A phenylalanine lying near a tyrosine gives this site on carbonic anhydrase from the Parcubacteria group its most distinctive feature, an aromatic patch amid helices and loops rich in polar residues. The binder is a helical minibinder of 83 residues.

Target sequence: MEQHTCKALVLHCIDFRFRKSLAEFLEGKFGDSYDLVSVAGGVKSLVSAIEDNNFILEQIRISNKLHKPEVFILIQHEDCGAYGGSVAFGDFSTEQEAQNQELEKAEAFLKKEFSQPVEKYLAKLSGETIAL

Starting binder: GKEAERRRLERELEFLRMDAKFLKRLLDKDLDKGPRIFAMIYVNYAGSSDTILEYYEKIKGKSKEEILKLRDEIVKKYEKLVN

Here is the predicted structure of the unmutated complex.
């Protein structure tokens, strides 16, 4: 059986409100050719639980070894419960800046171990996905 | 073990330094969102059991200078722990 490769490894949150819009966004970019790691808080799973044996990091290692994704796609979202919801930030401009900082931390962390380029996104409740 | 704990603390210190620069950039824009961002970033580093919103309520009246001083105290604490 031939080795299966994919274009991307995607990390995003489990929040069901974004399931359809993110699926459409990802299908548009990669078709079916991506691995998906969906976990509460998205990149919070990498920047708040930073042990060597982090379970989410191990999923990324497995994808890298078996499917050799060409890019890592990190997606945070508006009104994330793991961060206290939009009310914790006060307004969207602050929320976007804070989530971008989390994405930058996750990018820096992944680049220590992996050579893939990293793309960062913020998904809005409107259904729009913003490149950061 | 001790080596795993040291690696964990070193990663935490790196994130803390990234967040410290970010907080300064926000406060330099003269935004009144500094306390909200400080609470989001630092509640876990402050050794607090508060939620982000609870911690924000405790610090929301602090000045820019007070917020930066708290940031510096936390960074210094972690720098000591790494060594």
């Amino acid at each position: 059986m031939e080795q299966h490769t994919c274009k991307a490894l995607v990390l995003h949150c489990i929040d069901f409100r974004f399931r359809k819009s993110l699926a459409e966004f990802l299908e548009g970019k990669f078709g079916d050719s991506y691995d998906l790691v969906s976990v509460a808080g998205g990149v919070k799973s990498l920047v708040s639980a930073i042990e060597d044996n982090n379970f989410i990091l191990e999923q990324i290692r497995i994808s890298n070894k078996l499917h050799k994704p060409e890019v890592f796609i990190l997606i945070q979202h508006e009104d994330c419960g793991a961060y206290g919801g939009s009310v914790a930030f006060g307004d969207f401009s602050t929320e976007q800046e804070a989530q971008n900082q989390e994405l930058e931390k996750a990018e820096a962390f992944l680049k220590k171990e992996f050579s893939q380029p990293v793309e960062k996104y913020l998904a809005k409740l409107s259904g729009e996905t913003i490149a950061l | 073990g001790k080596e795993a704990e040291r690696r964990r603390l070193e990663r935490e210190l790196e994130f803390l330094r990234m967040d410290a620069k970010f907080l300064k950039r926000l406060l330099d824009k003269d935004l009144d969102k500094g306390p909200r961002i400080f609470a989001m970033i630092y509640v876990n580093y402050a050794g607090s059991s508060d939620t982000i919103l609870e911690y924000y309520e405790k610090i929301k009246g602090k000045s820019k200078e007070e917020i930066l001083k708290l940031r510096d105290e936390i960074v210094k604490k972690y720098e000591k722990l790494v060594n």

Every structure and binding outcome described here is computed rather than measured. Each mutant carries replacements in the binder and is compared with the parent, the best design up to that point.

## F15R+K33R

In the binder's first helix, F15 rests against target V47, I50, K105 and F109; in its second, K33 pairs with target D91 and touches T94. Predicted affinity is far lower. No reliable complex emerges, perhaps because a long, positive arginine suits neither the nonpolar residues around position 15 nor target K105.

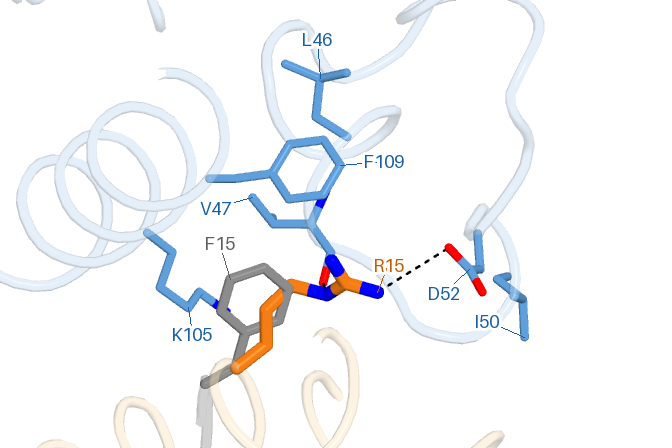
F15R near target V47, I50, K105 and F109, with the old side chain gray, the new one orange and target residues blue. Dashes in these pictures mark polar contacts in a single prediction; the description keeps to bonds found in a majority of the models.

## D19N+F22N

On the first helix, D19 forms a salt bridge with target K105 and a hydrogen bond with Q101, while F22 covers target E97, A98 and Q101. Computed binding goes down. The binder shifts, and both asparagines only graze the target. Losing the charge, the aromatic surface or both is the likely cause.

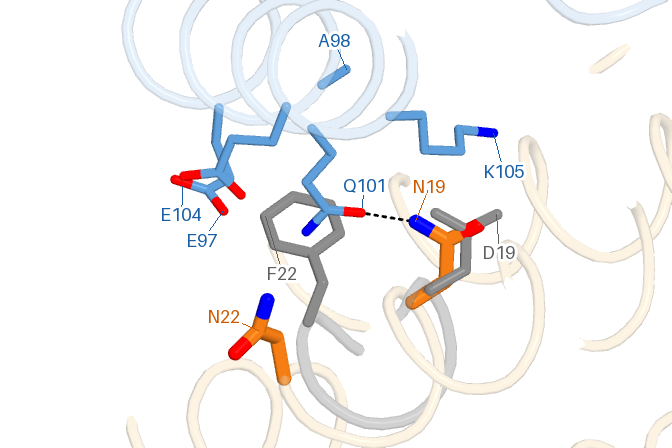
D19N+F22N beside target E97, A98, Q101, E104 and K105.

## D19H+M40I

This mutant replaces D19, the partner of target Q101 and K105, and second-helix M40, which touches target F89. The pair is computed to be strongly unfavorable. Without a dependable docked structure, no contacts can be assigned, though histidine lacks the negative charge and branched isoleucine lacks methionine's reach.

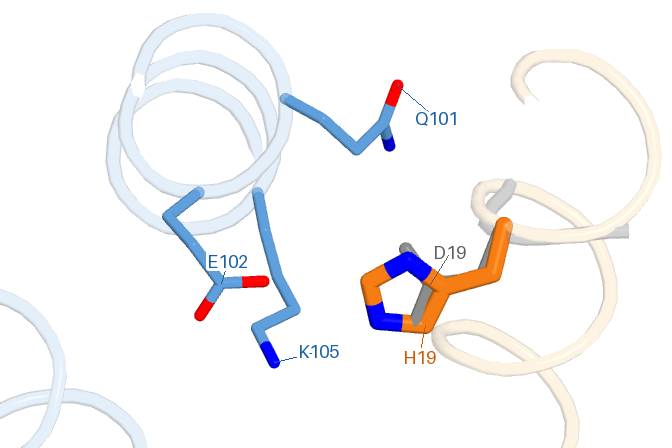
D19H with target Q101, E102 and K105.

## F15N+F22L

Two binder rings are replaced: F15, against target V47, I50, K105 and F109, and F22, against target E97, A98 and Q101. Predicted binding is reduced. N15 hydrogen-bonds to the backbone of target V47, while L22 no longer reaches target A98. Diminished packing may be responsible, but neither replacement is isolated.

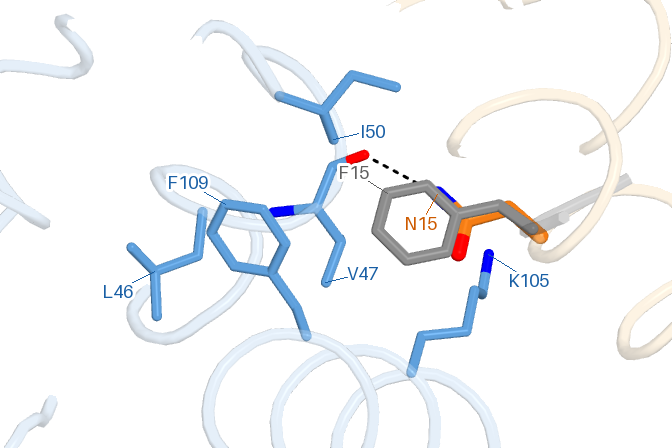
F15N among target V47, I50, K105 and F109.

## E12Q+Y45N

First-helix E12 leans on target I50, whereas second-helix Y45 has no lasting target contact. Predicted affinity increases, and this mutant becomes the parent. The binder repositions, with Q12 and N45 both hydrogen-bonding to the backbone of target A49, and binder K33 reaching target S93. Amides plausibly suit this loop because they can both donate and accept hydrogen bonds at exposed backbone.

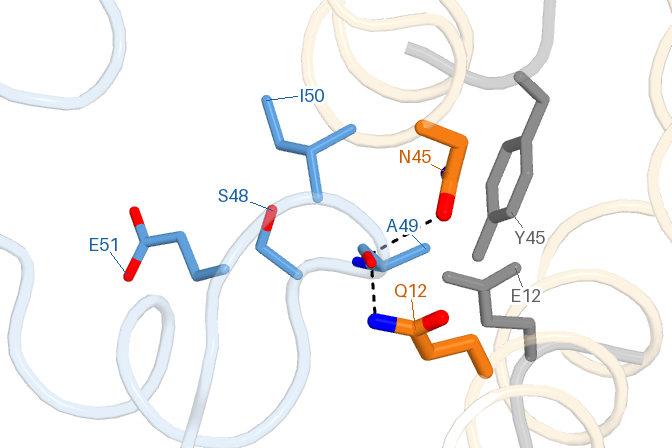
E12Q+Y45N beside target S48, A49, I50 and E51.

## D19A+K33L

In the new parent, D19 still engages target Q101 and K105, and K33 contacts target S93 and T94. With alanine and leucine in their places, computed binding goes down sharply. The binder cannot be placed with confidence. Neither new side chain can form hydrogen bonds or salt bridges, which probably weakens two separate attachment points.

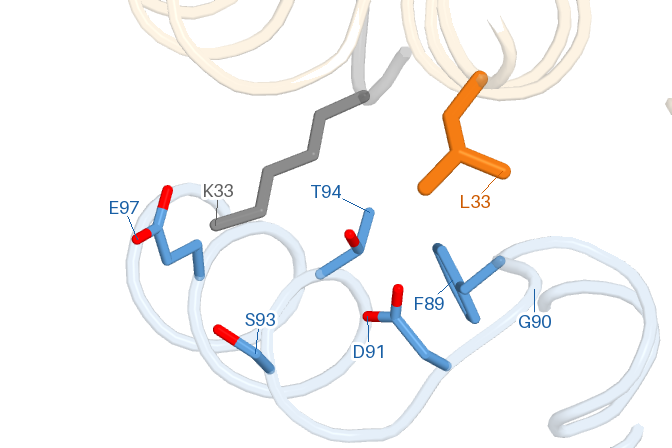
K33L near target D91, S93, T94 and E97.

## F22L+M40R

Binder F22 lies on target E97 and Q101, and M40 now nestles among target Y83, F89, A98 and E102. Predicted affinity is lower for the mutant. In a shifted complex, R40 only brushes those four residues and L22 retains just target Q101. A charged group seems ill suited to this largely nonpolar pocket, although the missing ring may contribute.

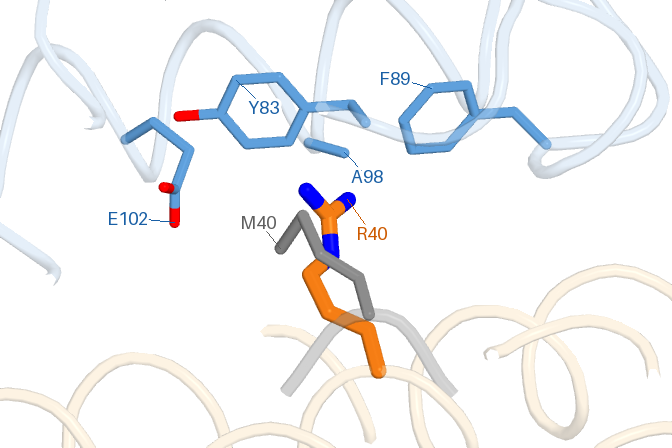
M40R among target Y83, F89, A98 and E102.

## F22Y+N44I

F22 contacts target E97 and Q101, while second-helix N44 uses its backbone to bond with target S48 and I50. Replacing them is computed to be unfavorable. Y22 hydrogen-bonds to the backbone of target E97, and I44 meets target K44 and Y83 but loses the I50 bond. The added hydroxyl or the branched side chain may disturb the fit.

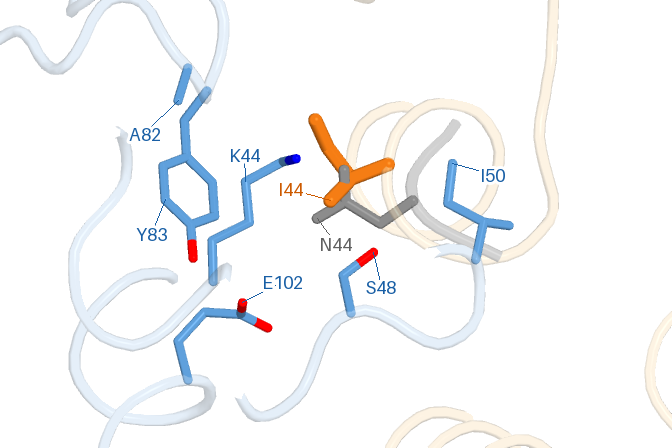
N44I with target K44, S48, I50 and Y83.

## A46M+V75I

A46 in the second helix only skims target I50, and V75 in the fourth makes no consistent target contact. Predicted binding is improved, so both replacements are carried forward. Neither new residue steadily touches the target, although binder K33 gains a salt bridge with target E97. Contacts at the replaced positions do not explain the gain.

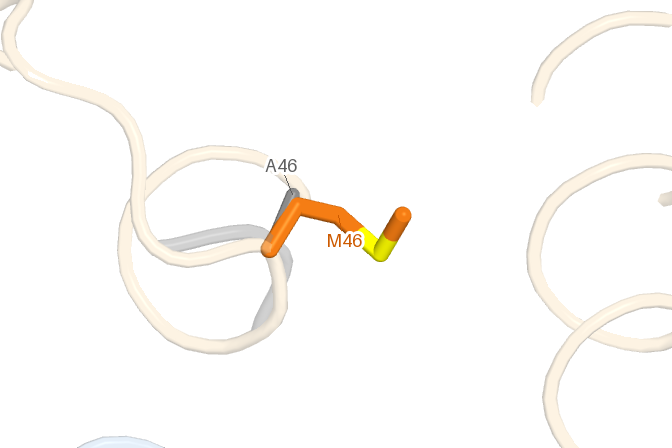
A46M, with no target residue near enough to draw.

## K24E+N44M

First-helix K24 has no stable target partner; the backbone of N44 bonds to target S48 and A49. Predicted binding is essentially unchanged, and the parent stays. M44 gives up those bonds for packing against target K44 and Y83, possibly an even trade.

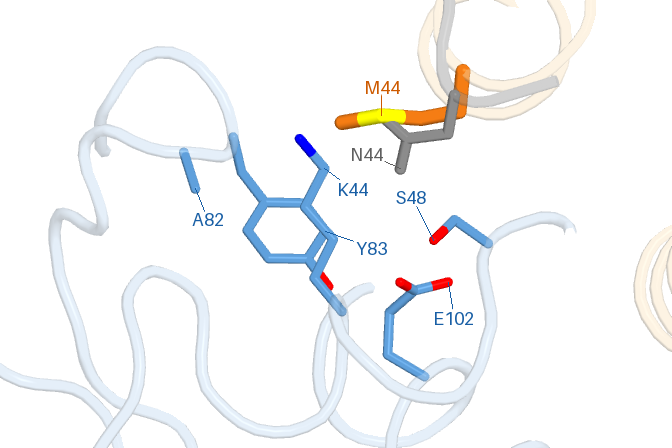
N44M near target K44, S48 and Y83.

## M40A+T51S

Binder M40 occupies the pocket of target Y83, F89, A98 and E102, while T51, in a binder loop, has no steady contact. Predicted affinity decreases greatly. A40 scarcely reaches target F89, and binder Q12 and N44 lose hydrogen bonds to the target loop. An emptied pocket is the likelier cause, though T51S is not tested separately.

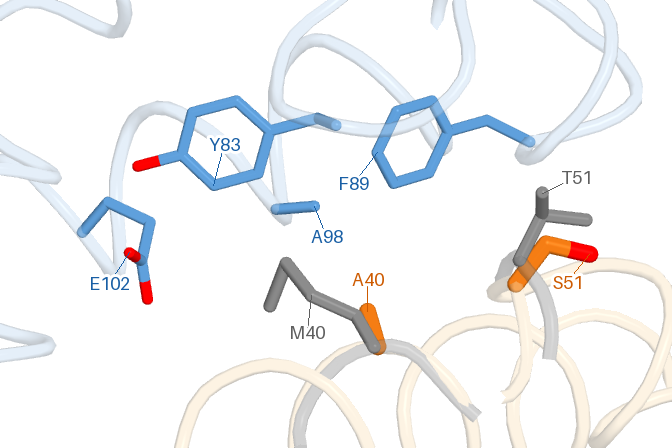
M40A+T51S with target Y83, F89, A98 and E102.

## F22N+R36A

F22 sits against target E97 and Q101. Second-helix R36 hydrogen-bonds to the backbone of target V87 and A88 and lies along F89 and G90. This mutant is computed to be highly unfavorable. A36 keeps only target F89, and N22 only target Q101. Arginine's bonds to backbone carbonyls probably matter, as may the phenylalanine's broad surface.

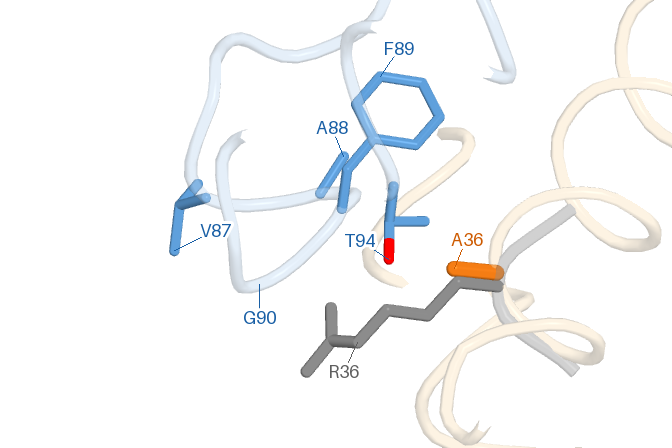
R36A beside target V87, A88, F89 and G90.

## R36M+N44S

Here R36, bonded to target V87 and A88, is replaced together with N44, bonded to target S48 and A49. Computed binding goes down steeply. The binder moves, leaving M36 against target A88 and S44 in marginal contact with target K44. Methionine has length but no side-chain donors, so lost hydrogen bonding, at either position, is a reasonable explanation.

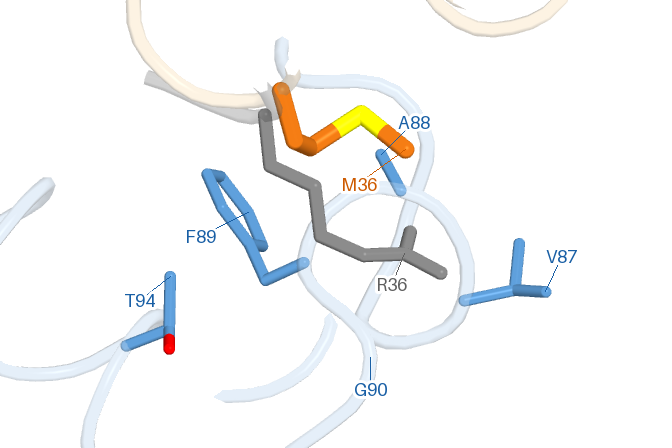
R36M near target V87, A88, F89 and G90.

## F15N+L16A

Binder F15 touches target V47, K105 and F109, and its neighbor L16 has no persistent target contact. Predicted affinity is higher, making this mutant the parent. N15 hydrogen-bonds to the backbone of target V47 while staying against K105, and binder N45 regains its bond to target A49. A small amide apparently fits here. The earlier decline with F15N+F22L may therefore reflect F22L or the different parent, although L16A could also be helping now.

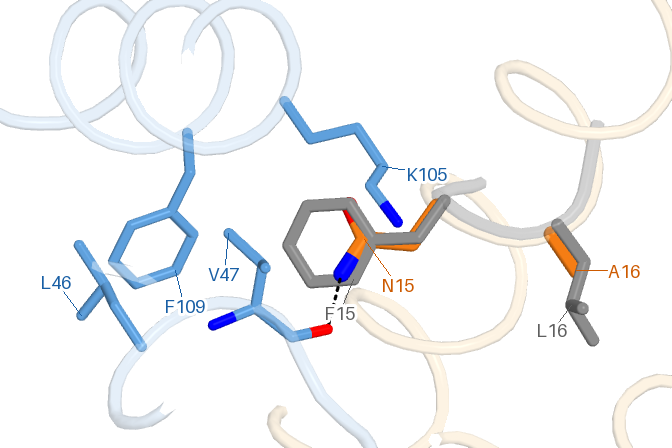
F15N+L16A with target L46, V47, K105 and F109.

## F22H+N45F

F22 rests on target E97 and Q101, and N45 bonds to the backbone of target A49. Predicted binding is greatly reduced. H22 adds hydrogen bonds to both its partners, but F45 merely touches target A49, and binder N44 loses its backbone bond to target I50. The new polar contacts seemingly cannot offset a looser hold on the loop, and histidine may carry its own cost.

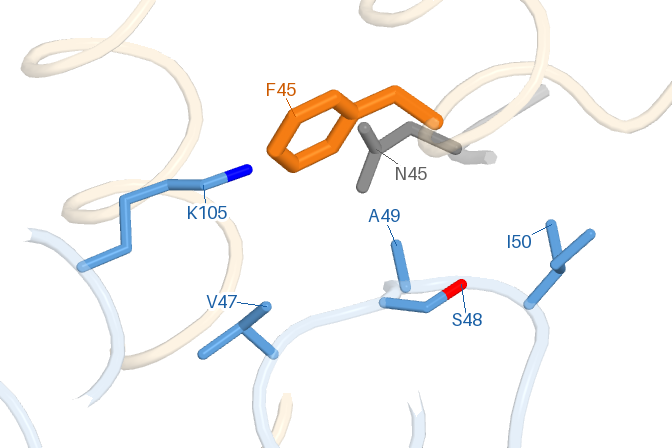
N45F beside target S48, A49 and I50.

## A4E+K76E

A4, early in the first helix, lightly touches target N54; fourth-helix K76 has no regular target contact. Computed binding stays about level, and neither replacement is kept. E4 settles against target N54 and E76 finds no partner, suggesting that this peripheral packing adds little.

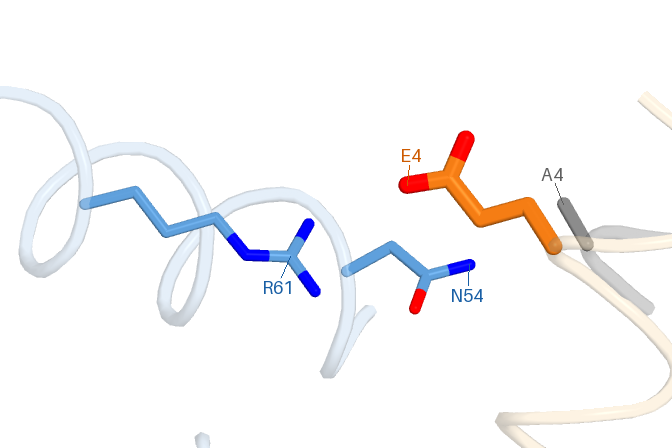
A4E with target N54 and R61.

## A4E+G61N

A4, in faint contact with target N54, is now replaced alongside G61, a binder loop residue without a steady target partner. Predicted affinity is about the same, so the parent is retained. E4 touches target N54 and forms a salt bridge with R61, while binder N44 loses its bond to target I50. These changes may cancel, or the bridge may be worth little in water.

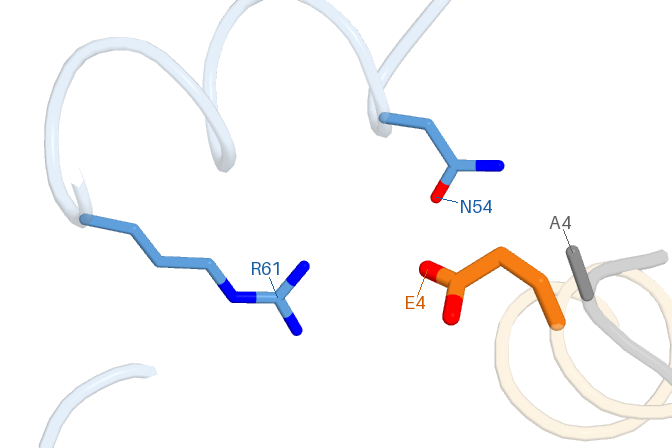
A4E in this mutant, beside target N54 and R61.

## What the target wants

The best design is the starting binder with E12Q+F15N+L16A+Y45N+A46M+V75I. Its predicted affinity is far higher than at the start, and its interface is modelled with confidence.

Final binder: GKEAERRRLERQLENARMDAKFLKRLLDKDLDKGPRIFAMIYVNNMGSSDTILEYYEKIKGKSKEEILKLRDEIIKKYEKLVN

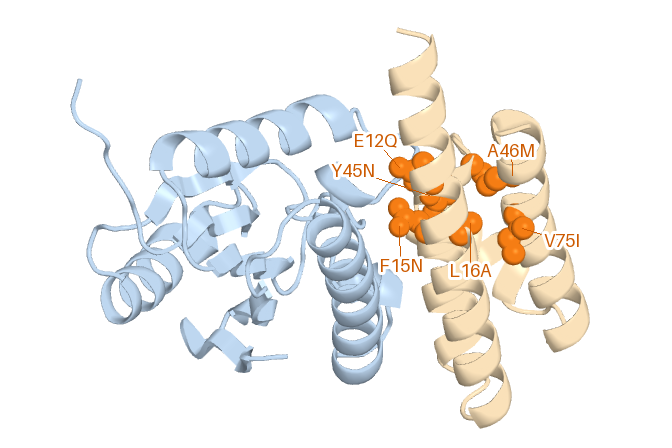
The final complex, with the target pale blue, the binder pale orange and side chains that differ from the start as orange spheres.

Because replacements come in pairs, preferences at single positions remain inferences. Along target V47 to I50, the predictions favor neutral amides that bond to the backbone, supplied by binder Q12, N15 and N45. Around target F89 and Y83, they favor a long, flexible, nonpolar side chain at binder position 40, with R36 nearby donating hydrogen bonds to the backbone of target V87 and A88. Along the target helix from S93 to K105, they favor keeping binder D19 opposite K105 and Q101, binder F22 across E97 and Q101, and binder K33 beside S93 and E97.

Predicted binding is reduced in mutants that remove the charge at binder position 19 or 36, replace F22, shorten, branch or charge M40, or put arginine at 15 or phenylalanine at 45. Binder position 44 tolerates methionine, whereas isoleucine and serine appear there only in mutants computed to be unfavorable. Added contacts at binder position 4 bring no evident predicted benefit.